The target is a DUF4333 domain-containing protein from Mycobacteriaceae.

Target sequence: MPRWSTVAPALVAMVMLGSCSVPTDKSVSRERVQDQIVEEVTEQSGAAPDSVSCPGDLAASVGATLECTLADDGQQRHVSVTVGSAEGDQVDLHIEQTIGRETVAEQIAEQIGRQIGRAPQSVTCPADLGGNEGATLRCELRDAGKTYGVTVTTVNRGEVTFDIKVDEQPR

Starting minibinder sequence: MVEIDVYREGDILIFEFYFDDGSSIRIELKPKGDAIRIKVYEQFPDRSFRFSLLNADEFIRFIKLQ

All structures and binding outcomes here are computational predictions, and none has been measured.

## Step 1: E58->Y

Binder E58, in the helix, rests against target E159 despite their shared negative charge. With tyrosine there, predicted binding shows a large loss relative to the starting design. No reliable bound arrangement emerges. Removing the like charge is evidently not enough, and the bulky ring may fit poorly.

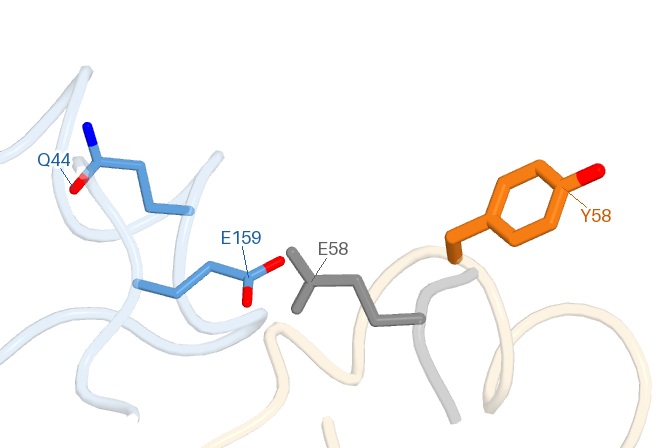
E58->Y overlaid on the earlier pose near target Q44 and E159, with the old side chain gray, the new one orange and target residues blue. Each close-up shows one of several predicted models, with close polar atoms joined by dashes; the text follows the consensus of the predictions, so the two can differ.

## Step 2: K32->L + F49->H + E58->H

Binder loop residue K32 forms salt bridges with target D50, D72 and D73. Binder F49, on strand 5, nestles against target Q111, I112, Q115 and I164, while E58 meets target E159.

Following these replacements, predicted binding is sharply reduced, and the binder cannot be placed with confidence. Lost charge pairing and weaker hydrophobic packing are plausible causes, but their effects cannot be separated.

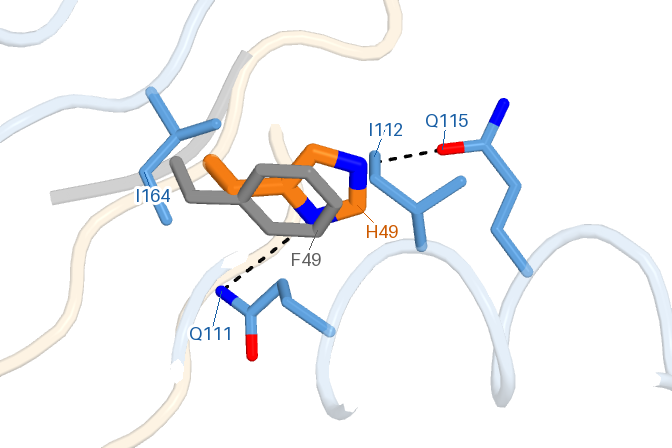
F49->H beside target Q111, I112, Q115 and I164.

## Step 3: F51->Y

Binder F51, on strand 5, touches target Q107 and F162 and pairs with the latter's backbone. Tyrosine tightens the modelled grip, and this variant becomes the running best.

Y51 keeps the same contacts, and binder K32 gains one with target P49. A hydroxyl may suit the polar surroundings of target Q107, though no new hydrogen bond appears to confirm this.

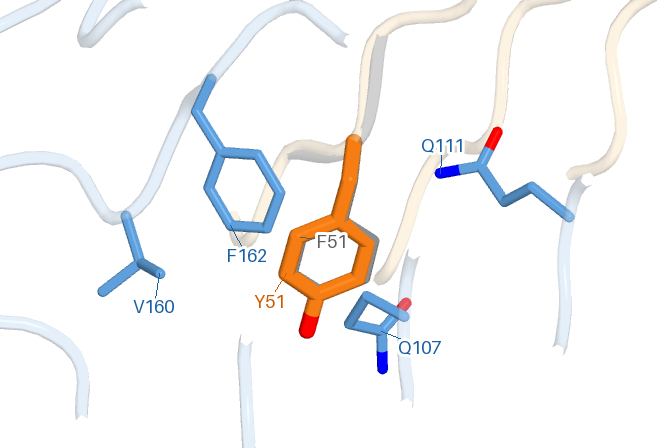
F51->Y among target Q107, Q111, V160 and F162.

## Step 4: R26->E + R47->Q + L54->N

Binder R26, on strand 3, lies against the likewise positive target R114. On binder strand 5, R47 grazes target Q115 and L54 skims target S45, E159 and T161.

The variant is predicted to be a much worse binder than the running best. Glutamate opposite arginine looks attractive on paper, but no dependable complex emerges to show which replacement does the damage.

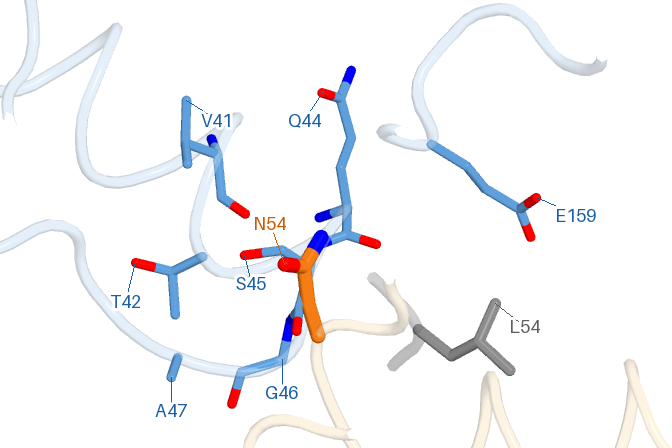
L54->N overlaid on the earlier pose, near target Q44, S45, G46 and E159.

## Step 5: L53->N

Binder L53, on strand 5, touches target S45 and V160 and pairs with the latter's backbone. Relative to the running best, asparagine makes a far poorer predicted binder.

The backbone hydrogen bond survives, but the packing disappears, as does binder K32's contact with target P49. In this setting, nothing seems to make up for the leucine's lost contacts.

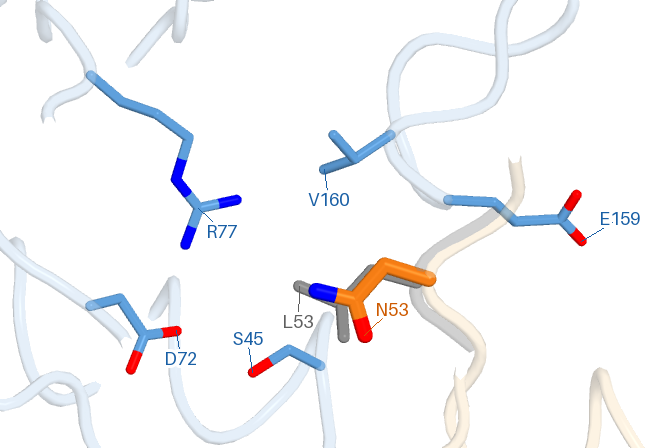
L53->N near target S45, D72, R77 and V160.

## Step 6: Y51->F + S52->Y + L53->D

Along binder strand 5, Y51 contacts target Q107 and F162, S52 contacts target T161, and L53 contacts target S45 and V160. The computed result is a large loss in binding.

Backbone pairing holds, but D53 does not reach target S45, and binder K32 loses its salt bridge to target D73. A negative charge near target D72 may be costly, as may removing the hydroxyl at binder position 51.

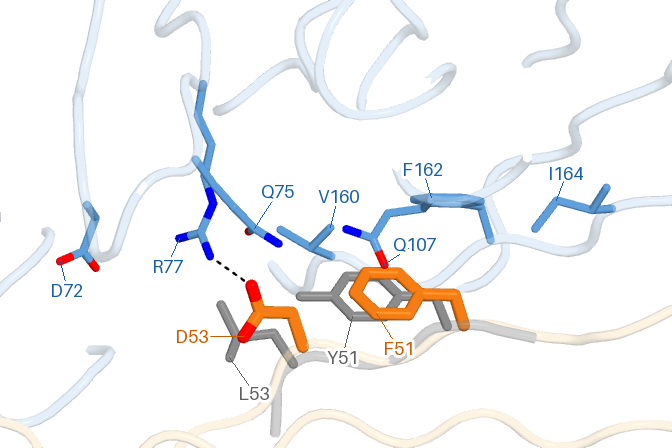
Y51->F + L53->D near target D72, Q107, V160 and F162.

## Step 7: D57->N

Binder D57, in the helix, has no lasting contact with the target. Following its replacement, predicted binding is essentially unaltered. N57 also finds no partner here, which probably explains the indifference. The running best keeps D57.

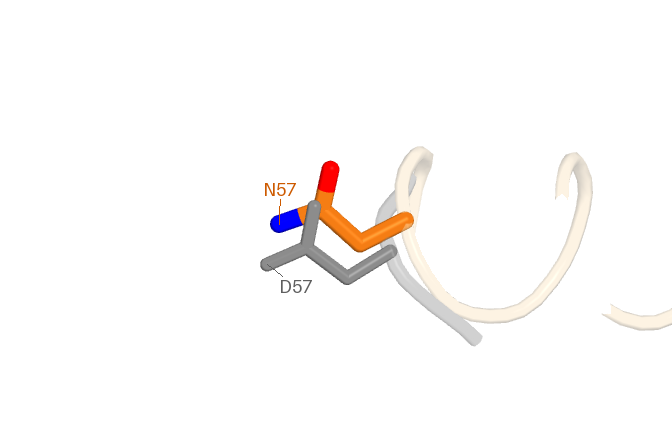
D57->N, with no target residue close enough to draw.

## Step 8: N55->D

Binder loop residue N55 hydrogen-bonds to the backbone of target E43 and Q44 and leans on target Q44 and S45. Aspartate loosens the modelled grip.

Only the contact with target S45 remains. Asparagine's amide can donate hydrogen bonds to backbone carbonyls, whereas the similarly sized carboxylate cannot, which likely accounts for the loss.

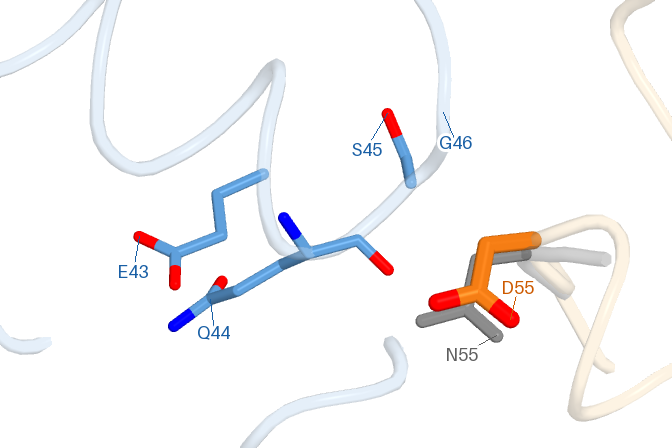
N55->D beside target E43, Q44, S45 and G46.

## Step 9: D5->K

Binder D5, on strand 1, lies outside the interface. The lysine variant is predicted to bind about as well as the running best and is not kept. K5 also makes no stable contact, so the reversed charge is probably too distant to matter.

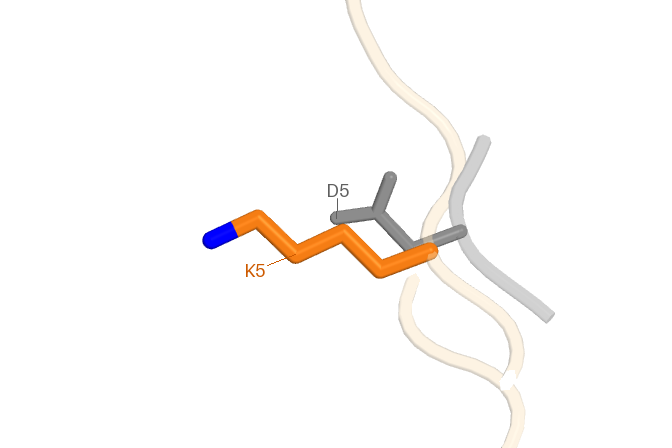
D5->K, with no target residue within drawing range.

## Step 10: R26->Y + K30->Y + F49->Y

Binder R26 touches target R114, loop residue K30 forms a salt bridge with target D73, and binder F49 sits against target Q111, I112, Q115 and I164. Relative to the running best, the tyrosines make a poorer predicted binder.

Y26 still touches target R114, Y30 hydrogen-bonds to target D73, and Y49 adds a hydrogen bond to target Q115. These may not repay the lost salt bridge and lost packing nearby, including binder R50 against target D163.

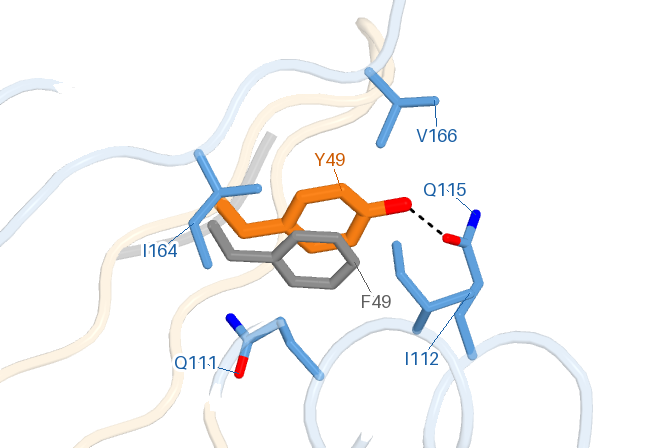
F49->Y among target Q111, I112, Q115 and I164.

## Step 11: E28->M + R37->M + N55->H

Binder E28, on strand 3, brushes target R114. In the binder's loops, R37 forms salt bridges with target D72 and D73, and N55 bonds to the backbone of target E43 and Q44.

Predicted binding suffers a large loss, and the binder shifts position. M28 has no stable contact, M37 merely rests on target D73, and H55 meets target A47. Giving up the loops' polar anchors together is a likely cause.

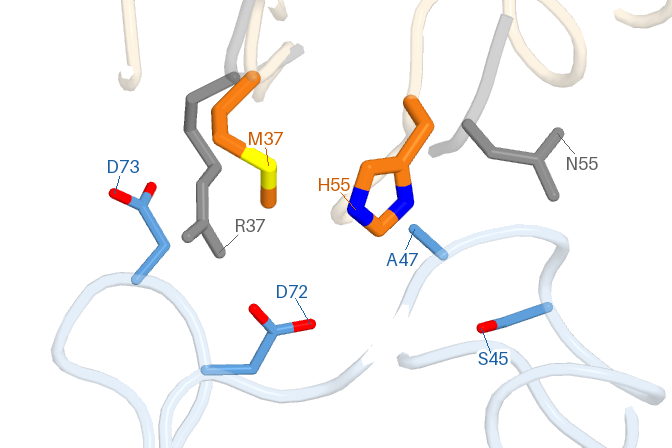
N55->H + R37->M near target S45, A47, D72 and D73, with the old binder overlaid on the new pose.

## Step 12: K32->V + S48->M + L53->V

Binder K32 pairs with target D50, D72 and D73 and touches target A47 and P49. On strand 5, binder S48 meets target K165, and L53 meets target S45 and V160. Following these replacements, predicted binding is greatly reduced.

M48 adds contact with target D163, but V32 keeps only target A47 and V53 only target V160. The short, uncharged valines probably surrender more than methionine adds.

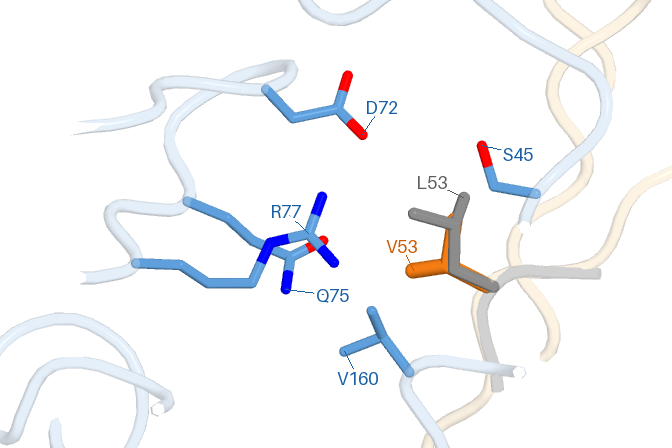
L53->V near target S45, D72, Q75 and V160.

## Step 13: A35->V + I36->R + L53->N

In a binder loop, A35 touches target A47 and I36 grazes target G46, while binder L53 lies against target S45 and V160. The replacements tighten the modelled grip, and all enter the running best.

V35 has no lasting contact, but R36 forms a salt bridge with target D50 as binder K32 lets go of it. N53 keeps its backbone bond and this time sits against target V160, and binder R61 pairs with target E159. Since L53->N alone is very damaging in step 5, the loop changes seem to create a setting that accommodates it.

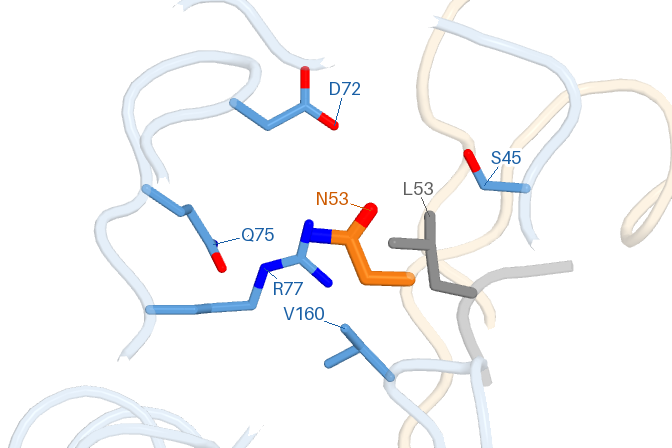
L53->N near target S45, Q75, R77 and V160.

## Step 14: Y51->F

Binder Y51 still contacts target Q107 and F162. With phenylalanine restored, the variant is predicted to be a much worse binder than the running best.

F51 keeps its backbone bond and touches target V160 and F162, but no longer Q107. Binder E58 and R61 also lose contact with target E159. Together with step 3, this suggests that the hydroxyl helps seat the binder.

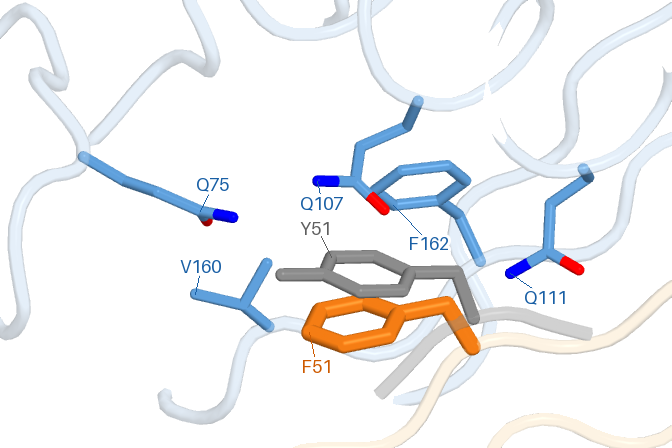
Y51->F among target Q75, Q107, V160 and F162.

## Step 15: D57->N + F62->W + K64->S

None of these binder helix residues is in steady contact with the target. Relative to the running best, their replacement makes a better predicted binder, and all are carried forward.

N57 now hydrogen-bonds to the backbone of target G46, while W62 and S64 stay off the interface. The bond may help, but D57->N alone is neutral in step 7, so the accompanying or earlier replacements probably matter too.

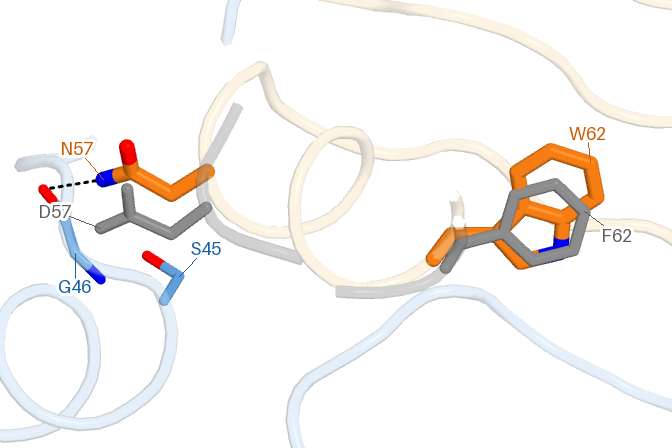
D57->N + F62->W, shown with target S45 and G46.

## Step 16: K39->Y

Binder K39, on strand 4, has no persistent target partner in the running best. The computed result of tyrosine here is a loss in binding.

Y39 gains a hydrogen bond to target D73, but neighbouring binder Y41 loses its hydrogen bond and packing with target E110. The new ring may disturb a more useful interaction than it creates.

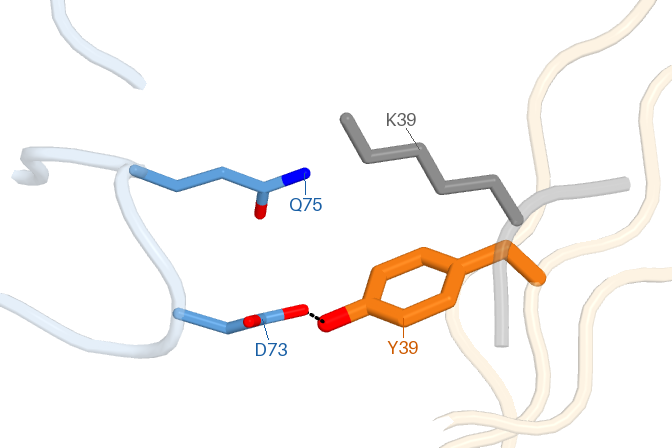
K39->Y beside target D73 and Q75.

## Step 17: D5->K

Binder D5 remains clear of the target in the current running best. Following the charge reversal, predicted binding is again about the same. K5 finds no partner, consistent with a position outside the interface, and is not kept.

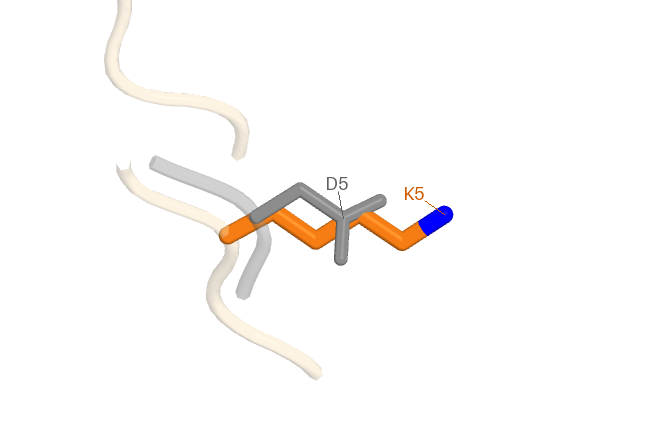
D5->K, with no target residue near enough to show.

## Step 18: R36->H + D46->E + L65->D

Binder R36 by now only brushes target D73. Binder loop residue D46 hydrogen-bonds through its backbone to target K165, and helix residue L65 makes no stable contact. The modelled grip stays roughly as it was, so the running best stands.

E46 preserves the backbone bond, while H36 and D65 have no lasting partners. Binder R47 gains contacts with target Y148 and V166, perhaps offsetting losses such as binder Y41's hydrogen bond to target E110.

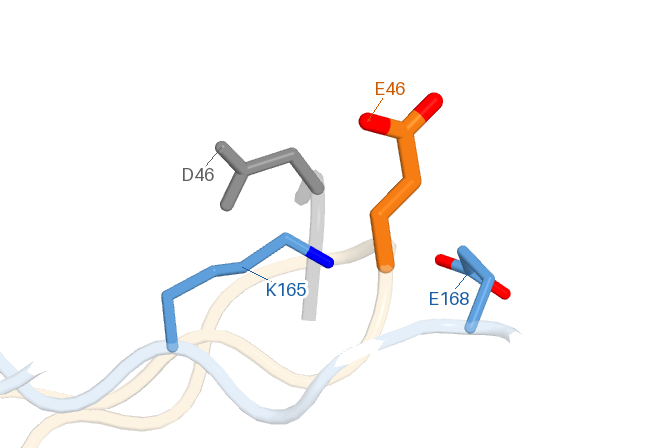
D46->E near target K165 and E168.

## Step 19: R26->Q + Y51->N + E58->K

Binder R26 and E58 sit against like charges, target R114 and E159 respectively, and binder Y51 contacts target Q107 and F162. The variant is predicted to bind far worse than the running best, with no trustworthy bound arrangement. Losing the aromatic ring could outweigh any relief of repulsion, although no replacement is isolated here.

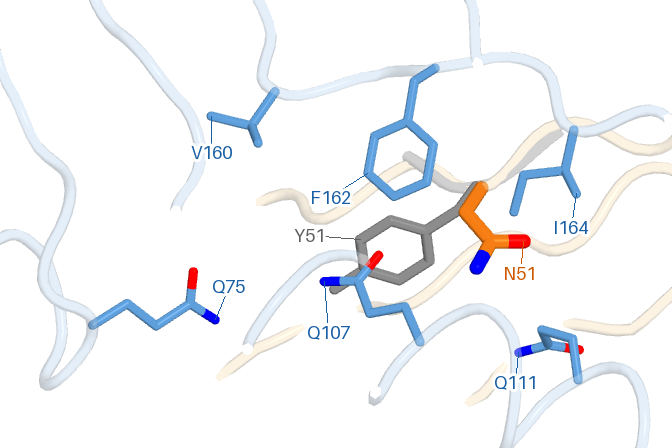
Y51->N among target Q107, Q111, V160, F162 and I164.

## What this target wants

The best design overall comes from step 15 and is predicted to bind far better than the start. It carries A35->V + I36->R + F51->Y + L53->N + D57->N + F62->W + K64->S.

Final sequence: MVEIDVYREGDILIFEFYFDDGSSIRIELKPKGDVRRIKVYEQFPDRSFRYSNLNANEFIRWISLQ

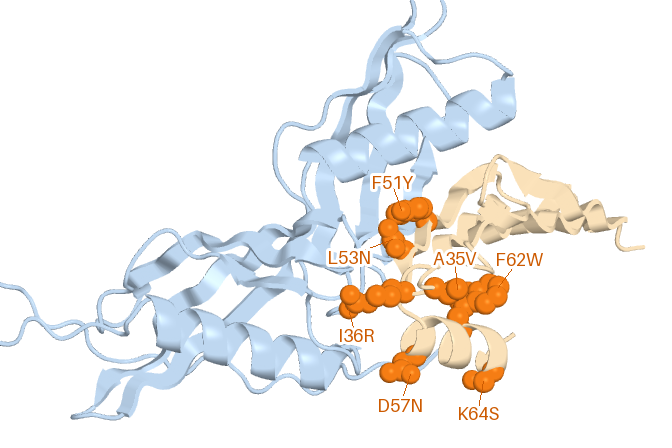
The final complex, with the target pale blue, the binder pale orange and side chains that differ from the start as orange spheres.

The predictions favor a binder strand that pairs with the target's own, joining the backbones of binder F49, Y51 and N53 to target I164, F162 and V160. Side chains matter too: phenylalanine at binder position 49 lies against target Q111 and I112, arginine at 50 pairs with target D163, and tyrosine at 51 is the best-supported single choice. Binder position 53 depends on context. Leucine is favored with the original loop, while asparagine works alongside V35 and R36 and, in the final design, hydrogen-bonds to target Q75.

Around that strand, the predictions favor positive loop residues such as binder R37 facing target D72 and D73, binder Y41 against target E110 and Q111, and an amide at binder position 55 or 57 that can reach the target backbone between E43 and G46.

They disfavor aspartate at binder position 55, tyrosine at 39 or 58, and combinations that strip the loops of their salt bridges. Like charges need not be removed on sight: every variant that alters binder R26 or E58 is predicted to bind worse, though most carry other replacements as well.